Target, an MGMT family protein from Corynebacterium: MPVIEQVLDFVDRIPAGQVATYGEIGHAVGCSARQVGRIMRDHGHQTNWWRVVRADGTSTVAEKARPHWITDGLPLTEKGVDLRRI

Starting nanobody binder, numbered sequentially along its chain: EVQLVESGGGLVQPGRSLTLSCAASGFSVERALMGWYRQAPGKQRELVAAILRVITIYADSVKGRFTISRDNAKNSIYLQMNSLRPEDTALYYCARYEEDDSDDSELYWGQGTQVTVSS

A model of the two together, with the target as the first chain:
């Protein structure tokens, strides 16, 4: 399976109430965190993209993601998802 | 200090089963990306299975035969290996990816446990 499809499949398997970081996804599928970020930017629009966050729980699209985070029941901080409480 | 101790390897006949165990200390397996890798003689180490919270991933060659699992109370992960084949022969390693480091580049390895599948 091509790495793009592996990343997108992984992201769509993240359930509500959970998130994964770019680094975690990259390690699991065998590519870099930077490559995961590029794949999500270019191909991730139809996936559970709000469930992918930075290592500190923040997101460059936090304003767009926050309604999804609320619907998912994720614990939040002012800047993003509170990874300590998941 | 992070430590990973694998056990459960051995010599088995094709078609038999083994369960590998990995006891972790120095961190919690509950939130960590954990995995099993294997290395056959003369080959590169390859991912066999990984677990991140509730998400599991398997190499195509082991899907349907191997199951990764986690026991948070024992701070351990397991690899149930069914329908073993000679090509599964390898040194099996438990591995942990560190996410609380901003560098995020570190993998920690155990010493490995040998699995040999032979008639």
């Amino acid at each position: 399976m091509p790495v793009i499809e592996q990343v997108l499949d992984f992201v769509d398997r993240i359930p509500a109430g959970q998130v994964a970081t770019y680094g975690e996804i990259g390690h699991a599928v065998g590519c870099s965190a930077r490559q995961v970020g590029r794949i999500m930017r270019d191909h991730g629009h139809q996936t559970n993209w709000w469930r992918v966050v930075r290592a500190d729980g923040t997101s460059t699209v936090a304003e767009k993601a926050r309604p999804h985070w609320i619907t998912d029941g994720l614990p939040l901080t002012e800047k993003g998802v509170d990874l300590r409480r998941i | 200090e992070v430590q990973l101790v694998e056990s459960g390897g051995g010599l088995v006949q094709p078609g038999r089963s083994l369960t590998l165990s990995c006891a972790a200390s120095g961190f919690s397996v509950e939130r960590a990306l954990m995995g099993w890798y294997r290395q056959a003689p003369g080959k590169q180490r390859e991912l066999v299975a990984a677990i991140l919270r509730v998400i599991t991933i398997y190499a195509d060659s082991v899907k349907g035969r191997f199951t990764i699992s986690r026991d948070n109370a024992k701070n351990s992960i397991y690899l149930q290996m069914n329908s073993l084949r000679p090509e599964d022969t390898a040194l099996y390693y438990c591995a942990r990816y560190e996410e609380d480091d901003s560098d995020d580049s570190e993998l920690y390895w155990g010493q490995g446990t040998q699995v040999t599948v032979s008639s």

All structures and binding effects described here were predicted by computation, and none was measured in an experiment.

## Variant 1: Arg53Leu/Ile55Met/Tyr97His

In the binder's CDR2, Arg53 hydrogen-bonded to target Gln18 and the Val19 backbone, and Ile55 rested against target Phe10 and Ile14. In CDR3, Tyr97 covered target Gly23, Glu24 and His27. Arg53Leu/Ile55Met/Tyr97His was modeled, and it appeared to impair binding relative to the starting design. No reliable bound structure emerged, and the loss could not be assigned to any one substitution.

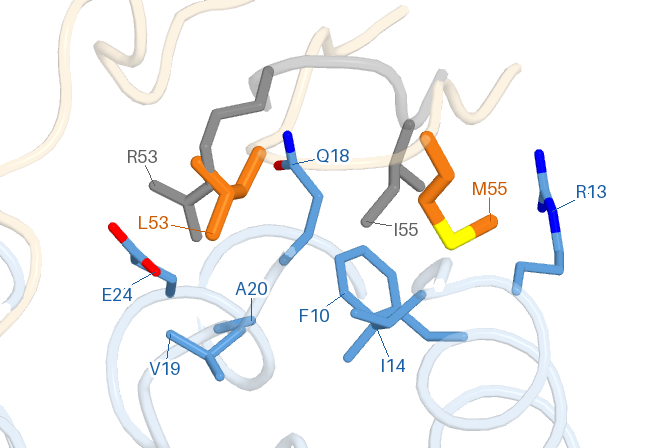
Arg53Leu and Ile55Met overlaid on the starting pose near target Phe10, Ile14, Gln18 and Val19, with old side chains gray, new ones orange and target residues blue. Dashes in these pictures mark polar contacts in a single prediction; only those that persist from model to model count as bonds in the text.

## Variant 2: Tyr97Arg

Tyr97Arg changed only the binder ring that lay against the target helix at Gly23, Glu24 and His27. When it was made in the starting design, predicted binding went down. The model could not place the variant with confidence. A flexible, charged chain was probably a poor replacement for a flat ring, even with the acidic Glu24 nearby.

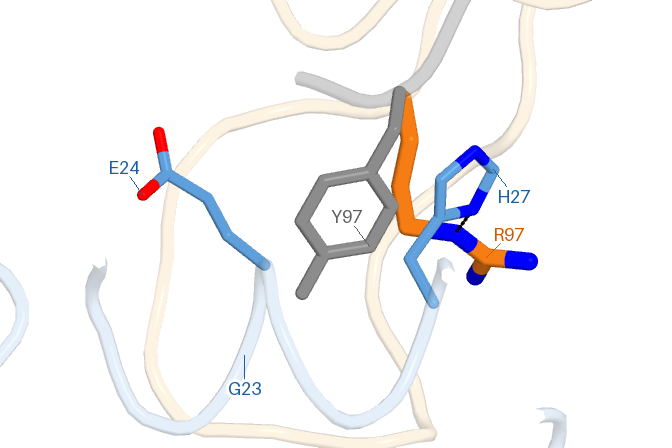
Tyr97Arg beside target Gly23, Glu24 and His27.

## Variant 3: Arg53Leu

Arg53Leu removed the binder side chain that hydrogen-bonded to target Gln18 and the Val19 backbone. The model estimated that it diminished binding compared with the start. There was no dependable pose to inspect, but leucine may have been unsuitable because it brought nonpolar bulk to a polar spot.

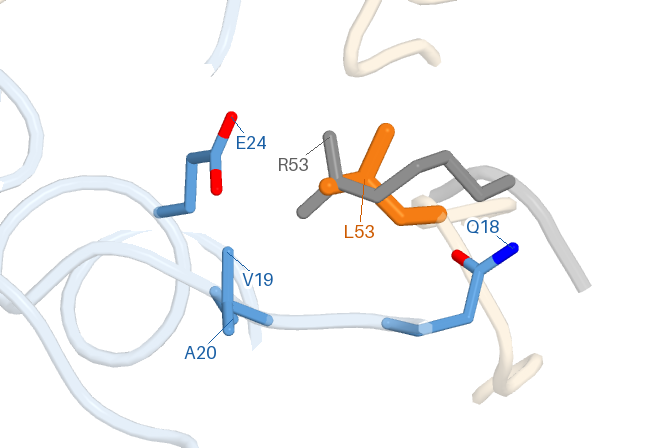
Arg53Leu overlaid on the starting pose near target Gln18, Val19 and Glu24.

## Variant 4: Ile55Val

Ile55Val took one carbon from the binder side chain that sat against target Phe10 and Ile14. Set against the starting design, the variant showed a predicted loss in affinity. Its placement was uncertain, though valine plausibly filled this hydrophobic patch less completely.

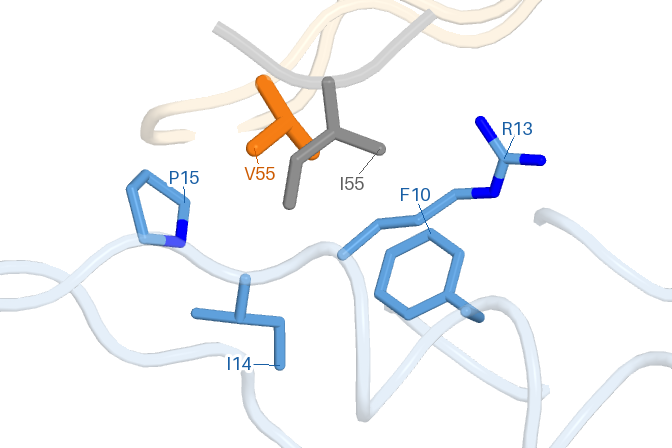
Ile55Val among target Phe10, Arg13, Ile14 and Pro15.

## Variant 5: Arg31Lys/Ile55Val/Tyr97Phe

Binder Arg31, in CDR1, only grazed target Glu24 and Ile86, while Ile55 and Tyr97 occupied the patches around target Phe10 and His27. The conservative set Arg31Lys/Ile55Val/Tyr97Phe was modeled, and it appeared to weaken binding relative to the start. No trustworthy complex was obtained. Ile55Val had been unfavorable alone and might have accounted for the loss, so the other two substitutions remained unjudged.

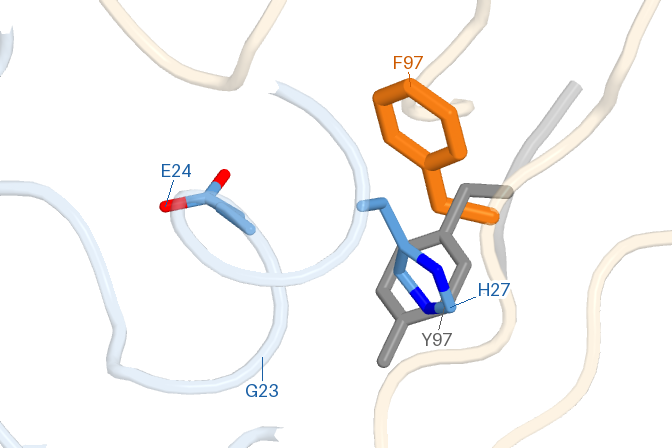
Tyr97Phe beside target Gly23, Glu24 and His27.

## Variant 6: Leu33Tyr/Leu52Asp/Leu107Ile

A leucine from each binder CDR met the same target helix: Leu33 at Glu24 and His27, Leu52 at Glu24, and Leu107 at His27. With Leu33Tyr/Leu52Asp/Leu107Ile in the starting design, predicted binding fell. The new contacts could not be established. Repulsion between binder Asp52 and target Glu24 was one possible cause, but no variant isolated it.

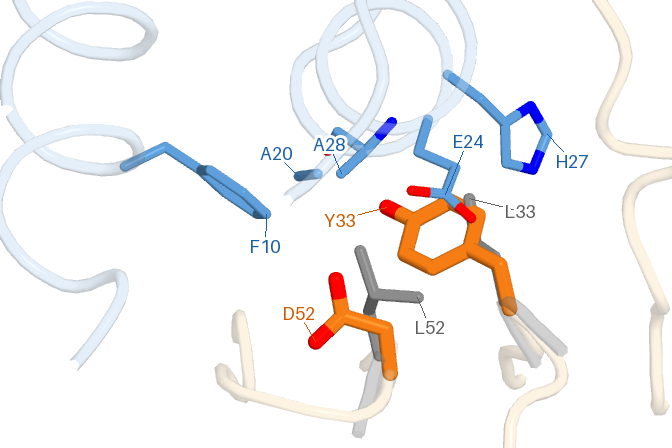
Leu33Tyr and Leu52Asp overlaid on the starting pose near target Phe10, Glu24 and His27.

## Variant 7: Arg53His/Thr56Asp/Tyr97Ser

Binder Thr56, in CDR2, used its backbone to hydrogen-bond to target Arg13. Arg53 engaged target Gln18 and Val19, and Tyr97 lay over target Gly23, Glu24 and His27. The model estimated that Arg53His/Thr56Asp/Tyr97Ser left binding about the same, so the start remained the best design so far.

His53 preserved the arginine's contacts, and binder Asp56 added a salt bridge to target Arg13 while keeping the backbone bond. Ser97 reached only His27. Elsewhere, binder Leu52 met target Phe10, and binder Asp101 contacted target Arg54 and the Ala55 backbone. These gains may have offset the missing tyrosine ring.

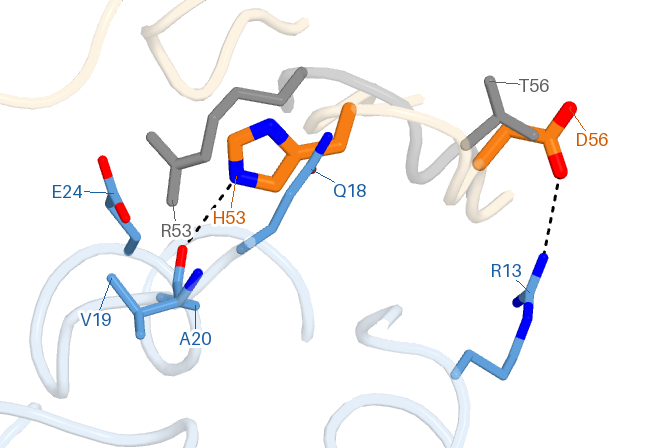
Arg53His and Thr56Asp with target Arg13, Gln18 and Val19.

## Variant 8: Arg31Tyr/Leu52Arg/Val54His

Binder Arg31 brushed target Glu24 and Ile86, Leu52 leaned on target Glu24, and Val54 lay against target Pro15. Arg31Tyr/Leu52Arg/Val54His, compared with the start, gave a computed loss in affinity. Its binding mode was unresolved. Putting larger polar residues at two aliphatic CDR2 positions may have disturbed packing, although the three effects could not be separated.

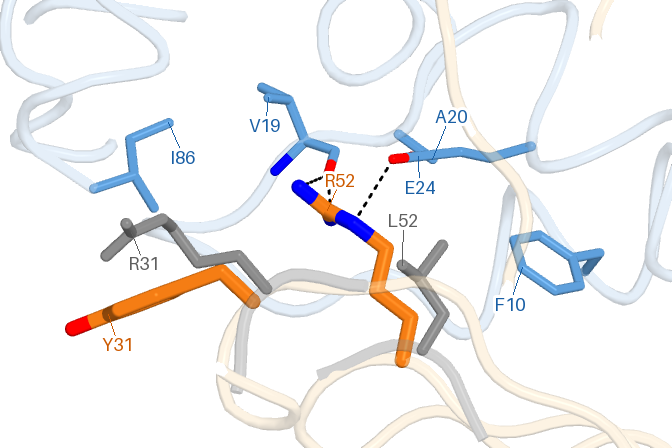
Leu52Arg and Arg31Tyr with target Phe10, Glu24 and Ile86.

## Variant 9: Asp101Glu

Asp101Glu lengthened a binder CDR3 side chain that had no steady contact with the target. The substitution was modeled, and it appeared to enhance binding greatly over the start, making this the best design so far. Glu101 now lay against target Asp56. Both residues are acidic, so charge attraction could not explain the gain. The extra methylene may have let the loop approach while the carboxylates stayed apart.

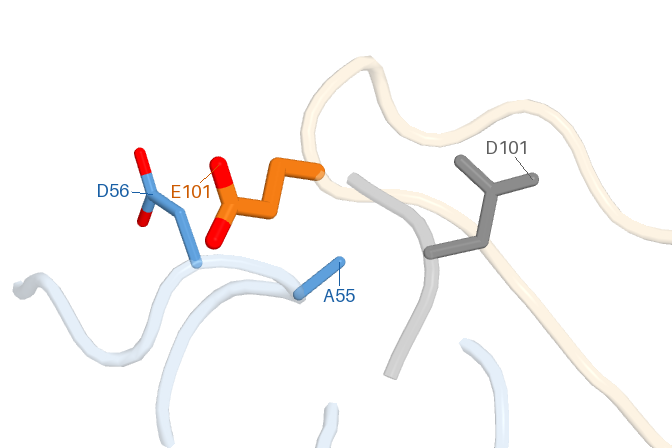
Asp101Glu near target Ala55 and Asp56, with the two binders superimposed.

## Variant 10: Arg31Lys/Ile57Met/Glu106Lys

In variant 9, binder Arg31 hydrogen-bonded to the backbone of target Ile86, and Ile57 in CDR2 touched target Phe10 and Ala28. Glu106 in CDR3 had no lasting target contact. When Arg31Lys/Ile57Met/Glu106Lys was added, predicted binding rose sharply, and all three substitutions were carried forward with Glu101.

Lys31 kept the bond to Ile86 and also packed against it, while Met57 retained Phe10 but not Ala28. Binder framework residue Asp60 gained a hydrogen bond to the backbone of target Met1. Lys106 made no steady contact, though it reduced the negative charge of a very acidic loop near target Glu24 and Asp56. Any of these changes could have contributed.

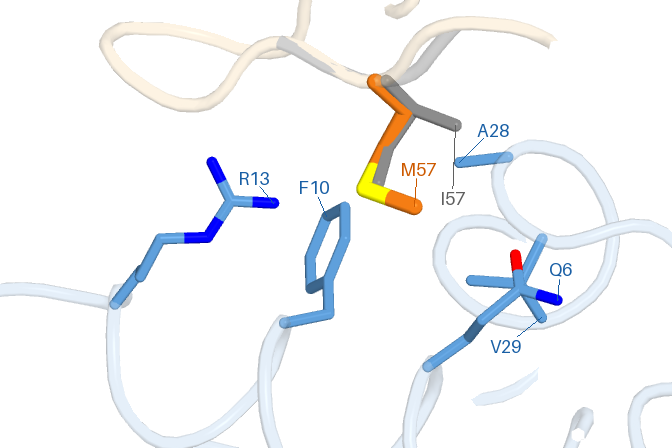
Ile57Met among target Gln6, Phe10, Ala28 and Val29.

## Variant 11: Glu101Ser

Glu101Ser put a small neutral residue where the binder's glutamate met target Asp56. The model estimated essentially no change in binding from variant 10, and Glu101 stayed. Serine also touched Asp56, so neither glutamate's length nor its charge seemed necessary in this background. The earlier gain may have owed more to removing aspartate, which holds its charge close to the backbone.

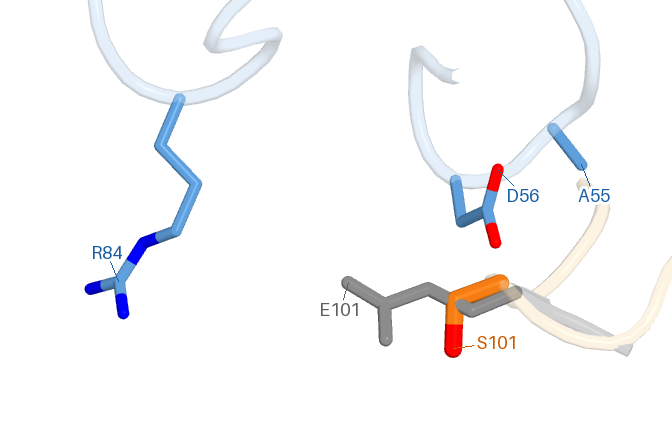
Glu101Ser near target Ala55, Asp56 and Arg84.

## Variant 12: Tyr97Thr

In variant 10, binder Tyr97 covered target Gly23, Glu24 and His27 and hydrogen-bonded to the Gly23 backbone. Tyr97Thr, assessed against that design, showed a large predicted loss in affinity.

Threonine reached only His27. The hydrogen bond from binder framework Tyr37 to target His27 disappeared, as did the contact between binder Glu101 and target Asp56. New contacts from binder Glu99 to the target Glu24 backbone and from binder Ser105 to His27 did not compensate. The ring probably helped seat the binder on this helix, which supported the idea that other changes had cushioned Tyr97Ser in variant 7.

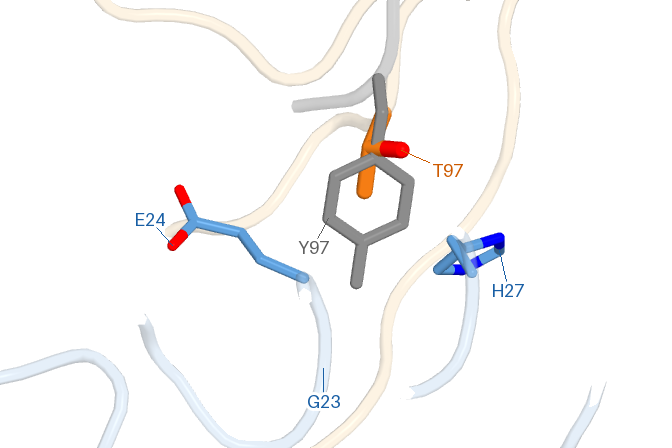
Tyr97Thr beside target Gly23, Glu24 and His27.

## Variant 13: Ile55Phe

Ile55Phe enlarged the binder residue nestled among target Phe10, Arg13 and Ile14. It was modeled in variant 10, and it appeared to impair binding severely. The ring kept Phe10 and Ile14 but exchanged Arg13 for Pro15, while binder Arg53 gained a hydrogen bond to the target Val19 backbone and a salt bridge to Glu24. Taken with Ile55Val, this suggested a site sensitive to size and shape, where hydrophobicity alone was insufficient.

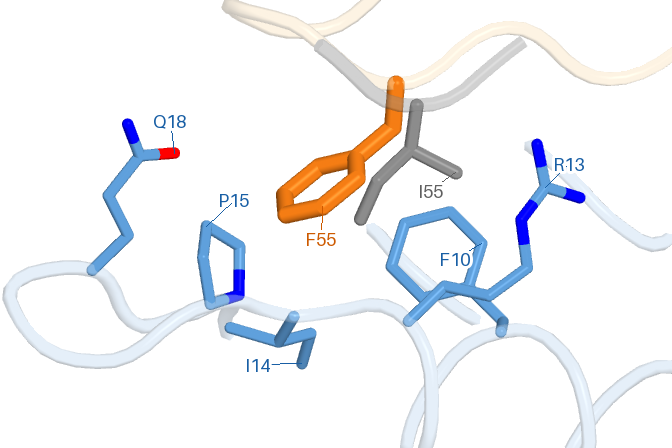
Ile55Phe among target Phe10, Arg13, Ile14 and Pro15.

## Variant 14: Arg53Asn

In variant 10, binder Arg53 simply rested against target Gln18. When Arg53Asn was made, predicted binding stayed about level, and the substitution was not kept. Asparagine formed a hydrogen bond to Gln18, suggesting that a short, neutral polar residue could serve as well as arginine here.

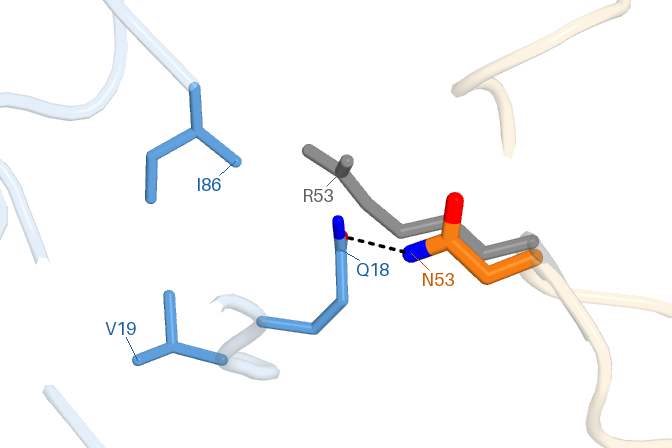
Arg53Asn with target Gln18, Val19 and Ile86.

## Variant 15: Asp103Gly

Asp103Gly replaced a binder CDR3 residue that hydrogen-bonded to the backbone of target Ala55. The model estimated that it boosted binding over variant 10, and this became the best design so far. Glycine only skimmed Ala55, so the contacts did not explain the improvement. Less negative charge near target Asp56, or greater backbone freedom in the loop, might have outweighed the lost bond.

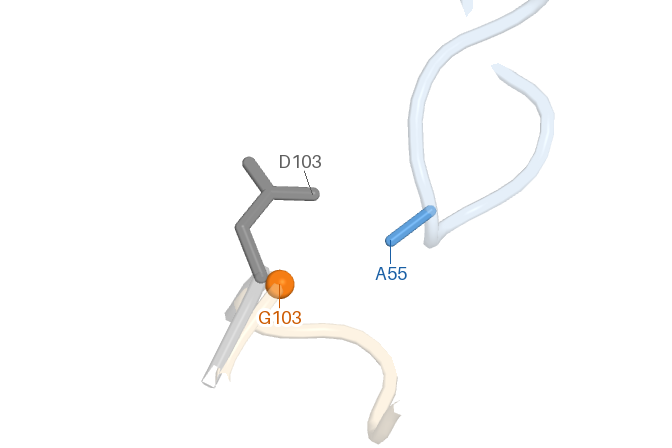
Asp103Gly beside target Ala55.

## Variant 16: Arg53Asn with Gly103

In variant 15, binder Arg53 touched target Gln18 and Ile86 and hydrogen-bonded to the Ile86 backbone. Arg53Asn, evaluated in this setting, gave no appreciable change in predicted affinity, and arginine was retained. Asparagine kept only the packing against Gln18, implying that the arginine's contacts with Ile86 added little.

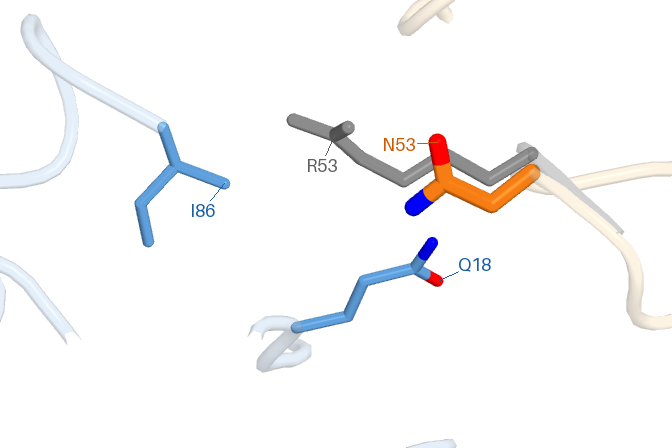
Arg53Asn with target Gln18 and Ile86.

## Variant 17: Arg53Gly

Arg53Gly removed the whole binder side chain that reached target Gln18 and Ile86. It was modeled in variant 15, appeared to leave binding largely unaffected, and was not carried forward. Glycine made only glancing contact with Gln18. The side chain thus seemed dispensable by this stage, and the earlier loss with leucine may have reflected either its nonpolar bulk or the starting design's greater reliance on Arg53.

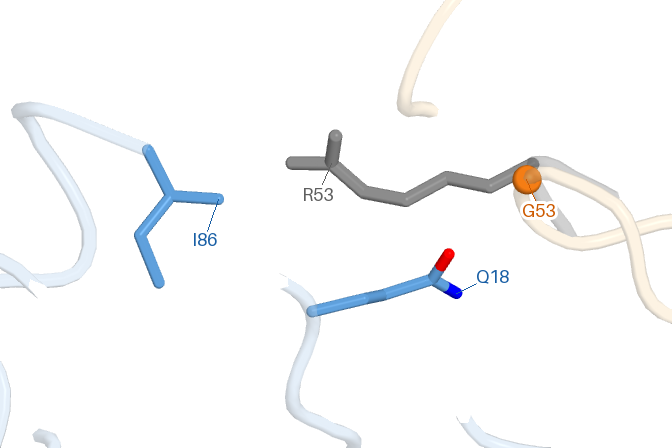
Arg53Gly with target Gln18 and Ile86.

## Variant 18: Leu33His/Thr56Trp/Glu101Asn

Binder Leu33 lay against target Glu24 and His27, the Thr56 backbone bonded to target Arg13, and Glu101 touched target Asp56. With Leu33His/Thr56Trp/Glu101Asn in variant 15, predicted binding dropped steeply.

All three new residues preserved those contacts, and His33 added a hydrogen bond to target His27, against which binder Tyr37 now also packed. Binder Arg53 gave up packing on target Ile86 and bonded to the Val19 backbone and Glu24. The contacts offered no clear explanation. Burying a polar histidine or accommodating a bulky tryptophan could have been costly, but neither was tested alone.

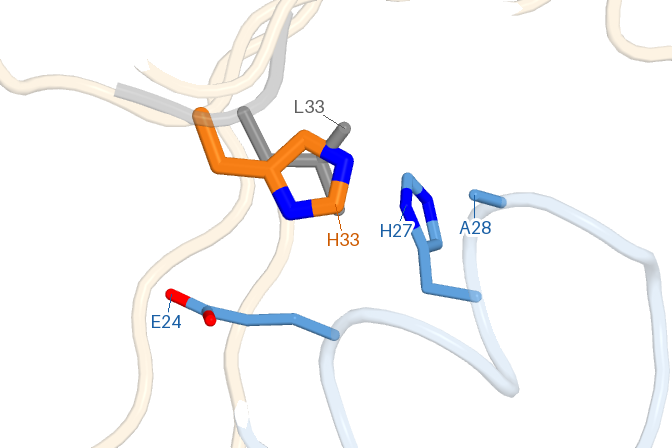
Leu33His beside target Glu24, His27 and Ala28.

## Variant 19: Val54Trp/Glu99Gln/Gly103Val

Binder Val54 sat on target Pro15, and Gly103 lightly touched target Ala55. Glu99, in CDR3, hydrogen-bonded to target Thr21 and met Ala55, but lay close to the like charge of target Glu24. The model estimated that Val54Trp/Glu99Gln/Gly103Val greatly diminished binding relative to variant 15. No credible pose remained. Crowding by tryptophan or stiffening of the loop by valine could have masked any benefit from neutralizing Glu99.

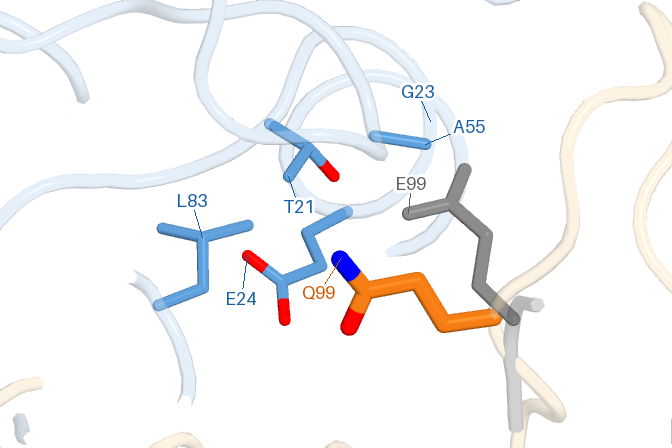
Glu99Gln among target Thr21, Glu24 and Ala55.

## The resulting design

The best design overall was variant 15, which carried Arg31Lys/Ile57Met/Asp101Glu/Asp103Gly/Glu106Lys relative to the start. It was predicted to bind far better than the starting design, and its interface was modeled with confidence.

Its sequence: EVQLVESGGGLVQPGRSLTLSCAASGFSVEKALMGWYRQAPGKQRELVAAILRVITMYADSVKGRFTISRDNAKNSIYLQMNSLRPEDTALYYCARYEEDESGDSKLYWGQGTQVTVSS

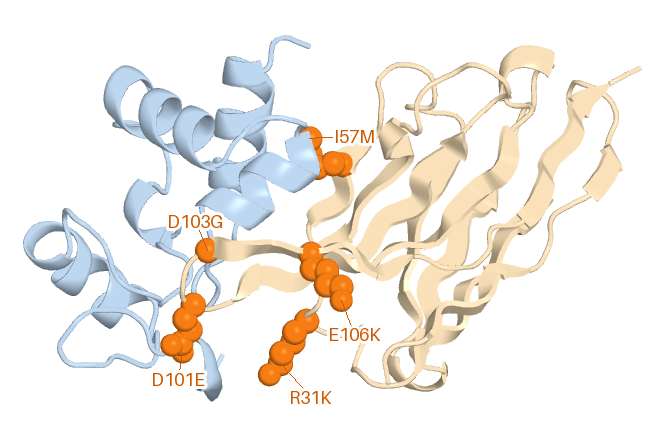
The whole final complex, with the target pale blue, the binder pale orange and the side chains that differ from the start as orange spheres.

## What the predictions favored

The predictions favored a binder that covered two target patches. At target Phe10, Arg13, Ile14 and Pro15, CDR2 supplied medium-sized hydrophobic side chains through Val54, Ile55 and Met57, plus a backbone hydrogen bond from position 56. Isoleucine at 55 was preferred to both valine and phenylalanine. On the target helix bearing Gly23, Glu24 and His27, the best-supported requirement was tyrosine at binder position 97. Binder Leu33, Leu52, Leu107 and Tyr37 shared that helix, and Glu99 bonded to nearby target Thr21, though none was varied alone.

Near target Ala55 and Asp56, the predictions favored replacing CDR3 aspartates, with glutamate or serine at 101 and glycine at 103. Binder Lys31, Met57 and Lys106 were supported only as a group. Position 53 accepted arginine, asparagine or glycine in the improved designs, although leucine was unfavorable in the starting one.

The predictions argued against resizing Ile55 or exchanging Tyr97 for arginine or threonine. More tentatively, because the evidence came from combined substitutions, they also argued against charged or bulky aromatic replacements for the binder's aliphatic residues at 33, 52 and 54.